Engineer: We have a 94-residue minibinder, and its target is a YlxR domain-containing protein from Phytoplasma.

The target sequence is: MTVLRTCIVSKKIQDIKKMIRINSTKQGKVSVDFNLALQGRGAYLTLKPEYVILSQKKKLLDKKLKTQVPEEIYQILLKLIASKT

The starting design is: MSPKERAAALAEEMFRIALEIAGSKEDEEEIEMFRRAFKDIDFKTLVKLARSMLNSFMEAAKADPEIARRHKEKLEEFERELKKLEELERRASQ

How does it sit on the target?

Analyst: Every structure and binding outcome here is predicted, and none is measured. The binder uses three helices. On the first, F15, A18 and L19 cover target E50, I53 and L54. On the second, E29, E30, M33 and F34 lie along target I53, Q56 and K57, the backbone of A37 hydrogen-bonds to target Q75, and F38 meets target L78. On the third, K48, L49 and R51 gather around target I81, A82 and T85, while L49, S52 and M53 rest against target P49.

Engineer: Would swapping D to K at position 40 make binding worse or better?

Analyst: Better, by the prediction, so this becomes the working design. Binder D40, on the second helix, has no stable partner, whereas lysine forms a salt bridge with target E71. Replacing a negative charge with a positive one near that glutamate probably outweighs the loss of contact between binder S52 and target P49.

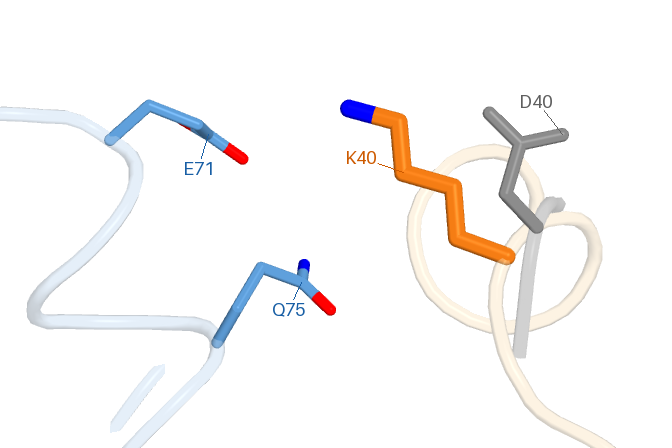
D to K at position 40, with the old side chain in gray, the new one in orange, and target E71 and Q75 in blue. Here and below, any dashes link polar atoms that lie close in one sampled model; the text goes by what most predictions agree on, which may be fewer bonds.

Engineer: Were the binder to carry S to I at position 24, how would it fare?

Analyst: Likely far worse than the working design, so serine stays. This loop residue only grazes target L54, and isoleucine does no more than brush target L54 and K58. Binder S52 also regains target P49. These small changes don't explain so large a drop.

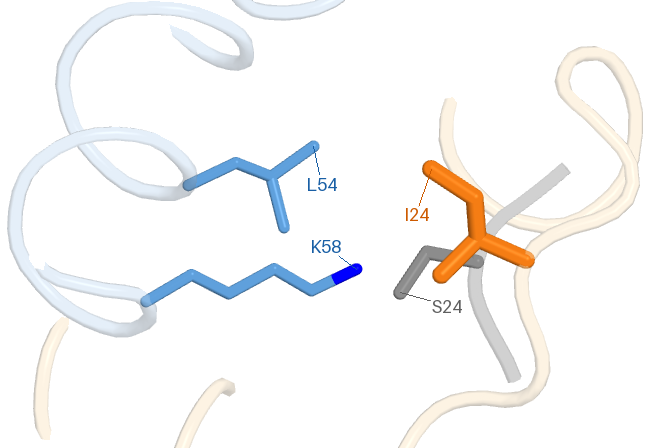
S to I at position 24, with target L54 and K58.

Engineer: How does K to L at position 40 change binding?

Analyst: It erodes predicted binding, and we keep lysine. Leucine gives up the salt bridge to target E71 and finds no lasting contact in return. A hydrophobic side chain seems a poor match for this polar spot.

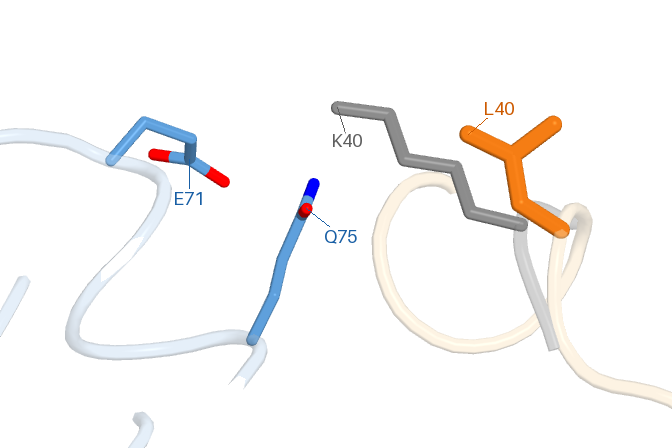
K to L at position 40, with target E71 and Q75.

Engineer: Would K to Y at position 48 help or hurt?

Analyst: It is predicted to hurt greatly and isn't kept. Binder K48, on the third helix, lies against target A82 and T85 and hydrogen-bonds to the T85 backbone. Tyrosine holds only A82, perhaps because its rigid ring can't follow the path of a flexible lysine. A new contact between binder T45 and target K79 doesn't make up for it.

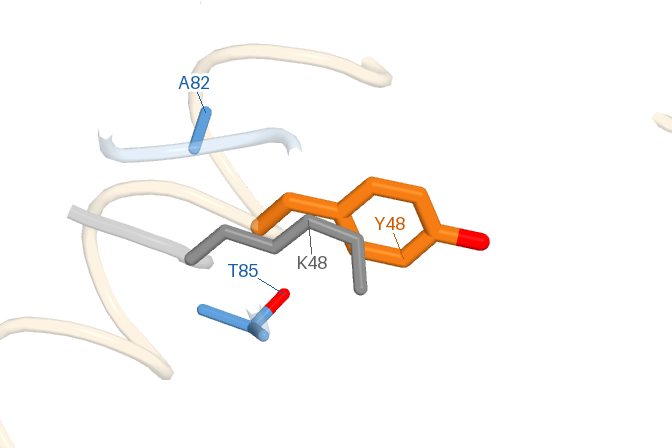
K to Y at position 48, with target A82 and T85.

Engineer: Suppose a round combines F to N at position 34, I to V at position 41 and R to K at position 51. How would that compare?

Analyst: Likely far worse, so none carries forward. In the working design, F34 touches target I53, the loop residue I41 touches target L78, and R51 touches target T85. The variant can't be placed reliably on the target, so its contacts are unknown. Trading a hydrophobic ring for a small amide beside I53 could be costly, but this round can't single out one swap.

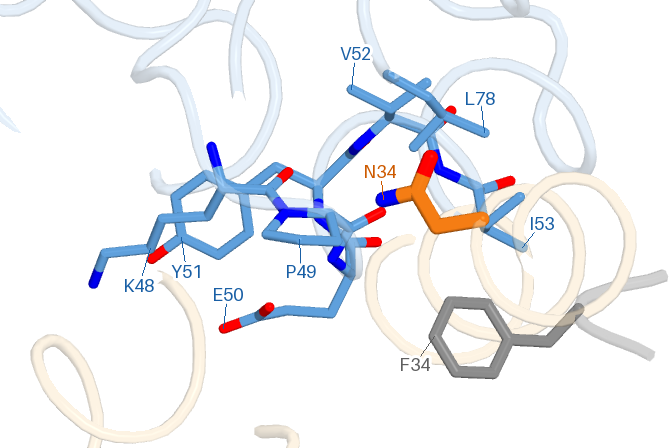
F to N at position 34, with the variant laid onto the earlier design's pose and target residues including P49, I53 and L78.

Engineer: What do S to D at position 24, E to D at position 30 and K to G at position 48 do together?

Analyst: They sharply weaken predicted binding, and all are dropped. Beforehand, binder S24 skims target L54, E30 lies against target K57 and forms a salt bridge with it, and K48 holds target A82 and T85. Afterward there is no trustworthy pose to read. Aspartate has less reach than glutamate, and glycine removes a side chain and can loosen a helix, but their effects can't be separated.

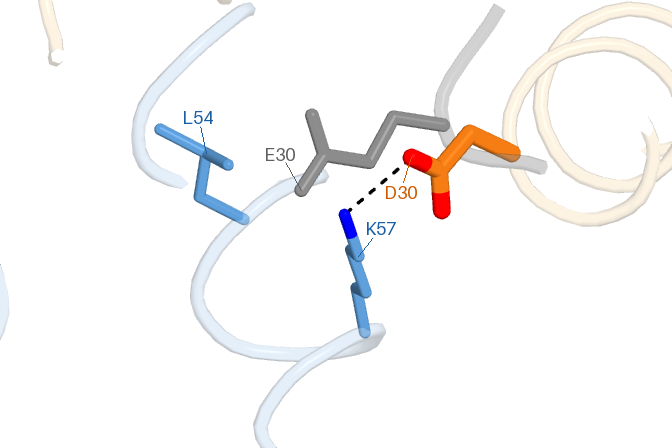
E to D at position 30, with target L54 and K57.

Engineer: Hypothetically, is K to L at position 48 worse or better?

Analyst: Far worse in the prediction, so lysine remains. The binder adopts a different pose, with leucine against target I76 instead of A82 and T85. Like tyrosine, leucine loses the hydrogen bond to T85, which suggests that lysine's reach and polar tip matter more here than hydrophobic bulk.

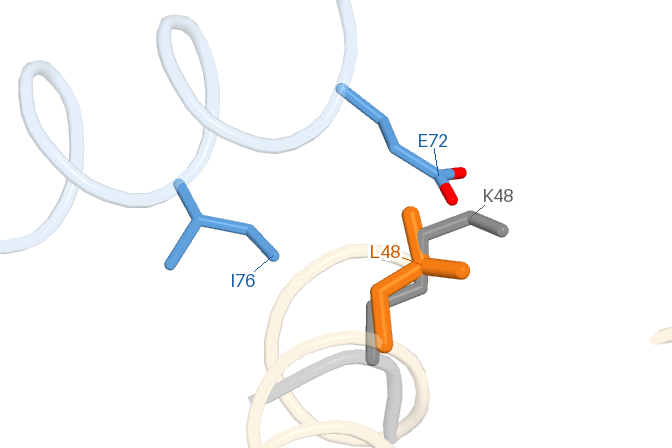
K to L at position 48, with the old binder laid onto the new pose beside target E72 and I76.

Engineer: How would the binder fare with E to L at position 30?

Analyst: Likely better, and the swap joins K40 in the working design. Glutamate contacts only target K57. Leucine gives up that salt bridge but still lies against K57, and also reaches target I53 and L54. Those side chains and the lysine's carbon stem form a hydrophobic patch, which plausibly suits leucine more than an acid.

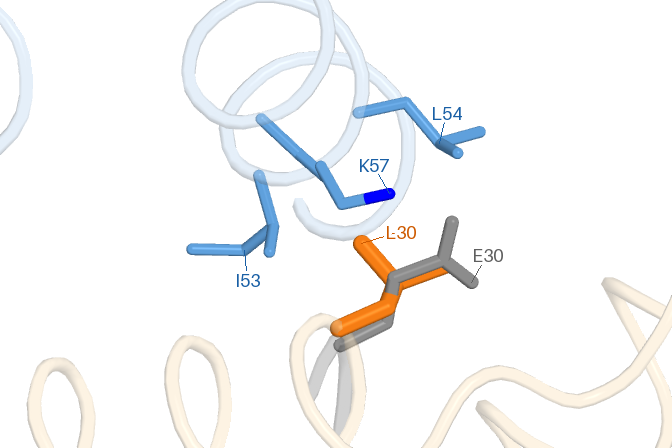
E to L at position 30, with target I53, L54 and K57.

Engineer: Briefly, what does M to K at position 58 do?

Analyst: It leaves predicted binding about as it is, and methionine stays. Neither side chain at this third-helix position has a steady contact with the target, which probably explains the indifference.

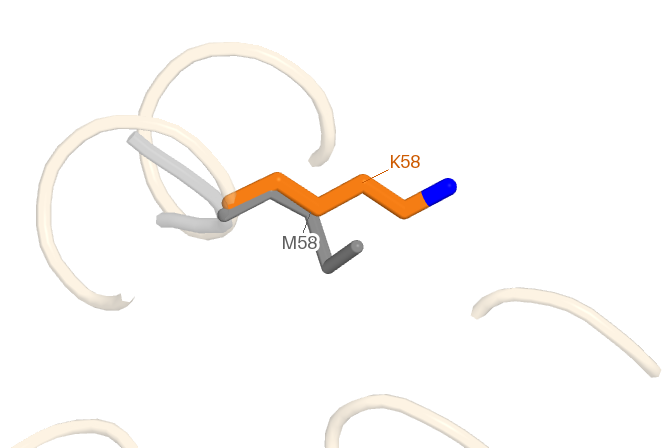
M to K at position 58, with no target residue near enough to draw.

Engineer: Would K to Q at position 40 make things worse or better?

Analyst: Neither, as modelled, so we keep lysine. In the current working design, K40 both pairs with target E71 and leans on target Q75. Glutamine retains only the Q75 contact, so the salt bridge looks dispensable here. Taken with aspartate and leucine, this suggests a preference for a long, polar side chain without a negative charge.

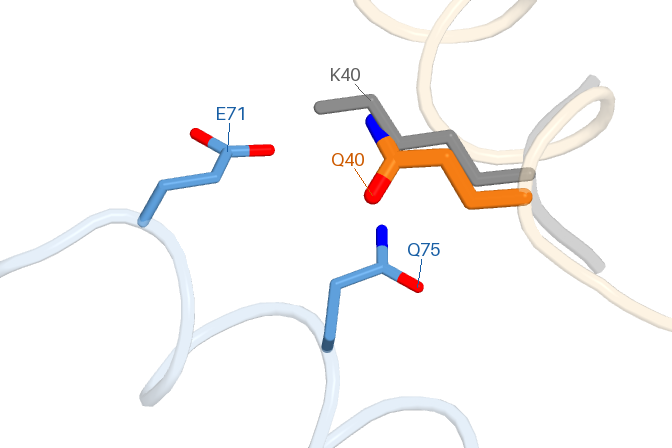
K to Q at position 40, with target E71 and Q75.

Engineer: If it carried R to S at position 51, where would it stand?

Analyst: Likely on par with the working design, which stays unchanged. Arginine rests on target T85, while serine hardly reaches it, and binder T45 loses its contact with target A82. Neither contact appears to contribute much.

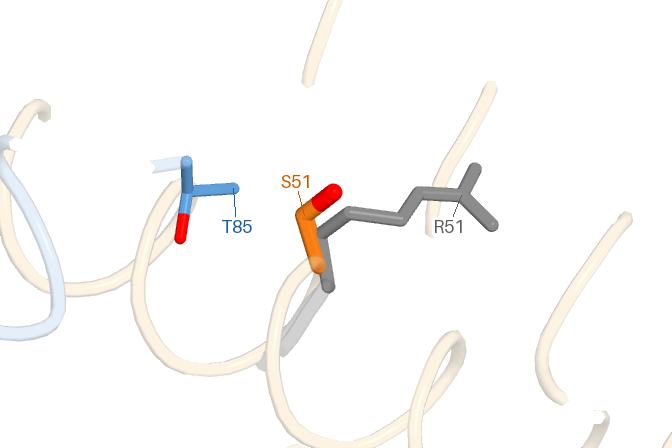
R to S at position 51, with target T85.

Engineer: How does M to Q at position 33 affect binding?

Analyst: Predicted binding falls steeply, so methionine is retained. From the second helix, M33 lies across target Q56 and K57, and glutamine keeps only K57. The pose shifts, binder L19 leaves target L54, and binder D27 loses its salt bridge with target K57. The two side chains are similar in length, so methionine's nonpolar character may be what seats this helix.

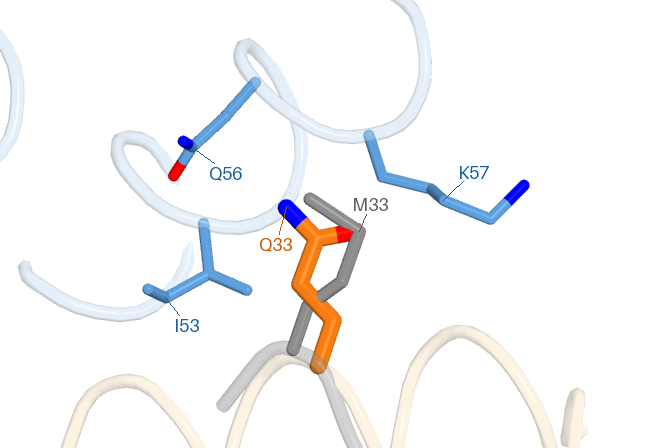
M to Q at position 33, with target I53, Q56 and K57.

Engineer: On the present working design, would S to I at position 24 be worse or better?

Analyst: Better, the prediction says, and it carries forward. Serine has no stable contact here, but isoleucine settles against target E50, Y51 and L54. Binder F15 gains target P49, and binder S52 meets target I81 and hydrogen-bonds to its backbone. Meanwhile binder L19, T45 and L49 lose target L54, A82 and L78, respectively.

The same swap fares far worse in the second round, and the only sequence difference is E versus L at position 30. Since binder L30 also touches target L54, it may complete a hydrophobic cluster that isoleucine can join.

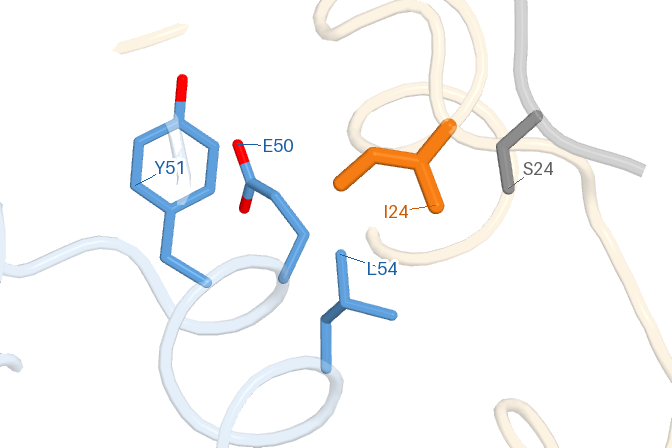
S to I at position 24, with target E50, Y51 and L54.

Engineer: Were it to carry I to M at position 41, how would it do?

Analyst: Likely about the same, so isoleucine stays. Both residues reach target L78 from the loop, and either hydrophobic shape seems adequate. The backbone of binder A37 regains its hydrogen bond to target Q75, without a clear benefit.

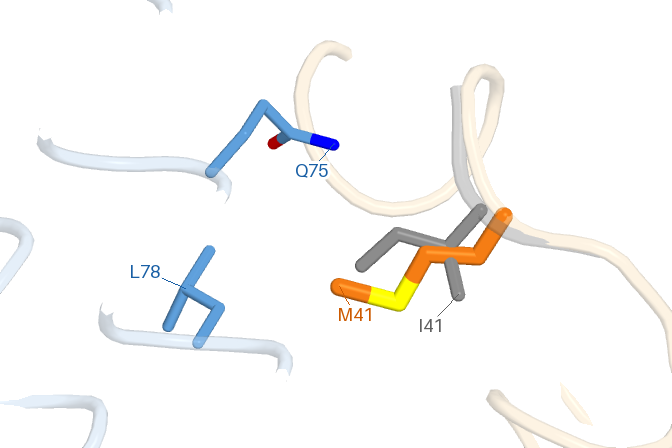
I to M at position 41, with target Q75 and L78.

Engineer: What is the effect of R to H at position 51?

Analyst: Expected binding is essentially unchanged, and arginine remains. Histidine sits against target T85 as arginine does. With serine also tolerated, this position appears undemanding.

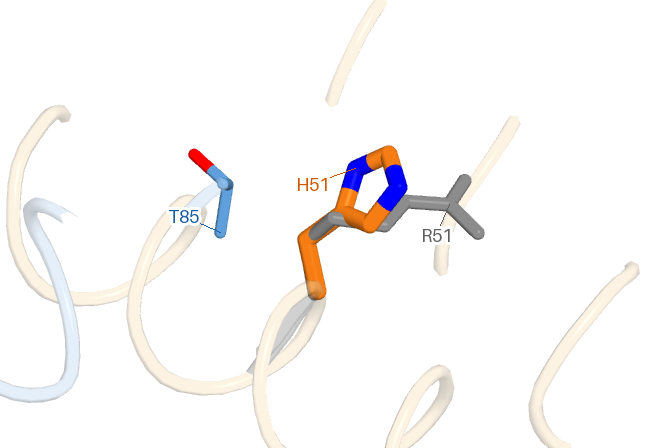
R to H at position 51, with target T85.

Engineer: Would I to L at position 17, D to Y at position 27 and F to M at position 38 together be worse or better?

Analyst: Better, as computed, and all three enter the working design. Position 17, on the first helix, and position 38, on the second, have no steady target contact just before or after the swaps. Tyrosine at 27 gives up the aspartate's salt bridge to target K57 without finding a new partner. Elsewhere, the backbone of binder A37 gains its hydrogen bond to target Q75, and binder I24 loses target Y51. The contacts don't clearly explain the gain, and no single swap can take credit.

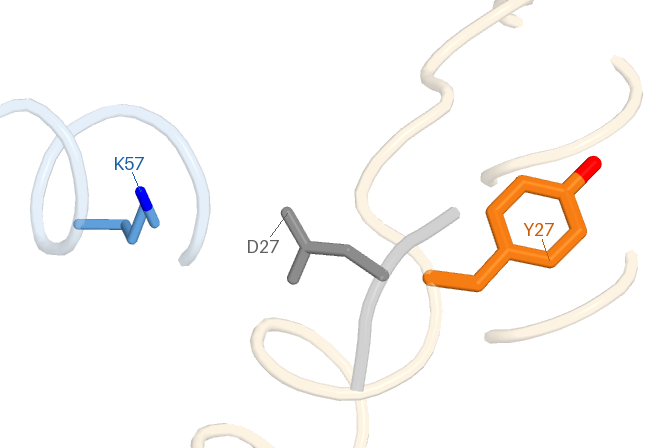
D to Y at position 27, with target K57.

Engineer: Which design comes out best overall?

Analyst: That one, carrying L17, I24, Y27, L30, M38 and K40. It is predicted to bind far better than the start, with a confidently modelled interface.

Its sequence is: MSPKERAAALAEEMFRLALEIAGIKEYEELIEMFRRAMKKIDFKTLVKLARSMLNSFMEAAKADPEIARRHKEKLEEFERELKKLEELERRASQ

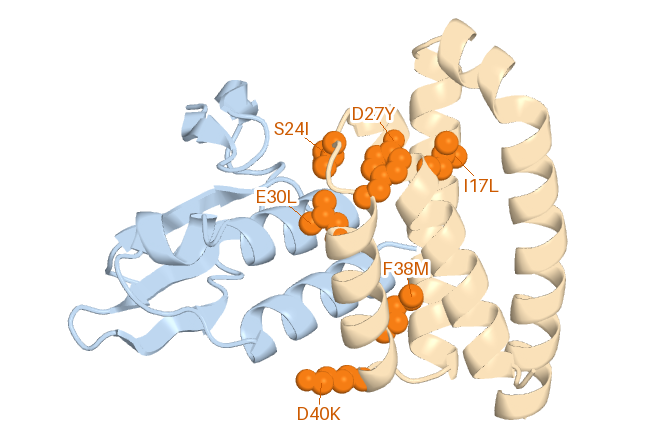
The whole final complex, with the target in pale blue, the binder in pale orange, and side chains that differ from the start as orange spheres.

Engineer: So what does this target want from a binder?

Analyst: The predictions favor nonpolar side chains along the target helix bearing I53, L54, Q56 and K57. That means leucine at binder position 30, methionine at 33 and, once L30 is present, isoleucine at 24. Binder F15 and F34 also cover target I53, though neither is tested alone.

They favor lysine at binder position 48, against target A82 and T85, although its hydrogen bond isn't evident in the final model. Position 40 suits lysine or glutamine near target E71 and Q75, and position 41 accepts isoleucine or methionine against target L78. Positions 51 and 58 tolerate the single swaps tried.

They disfavor tyrosine or leucine at 48, glutamine at 33, aspartate or leucine at 40, and isoleucine at 24 while position 30 is still glutamate.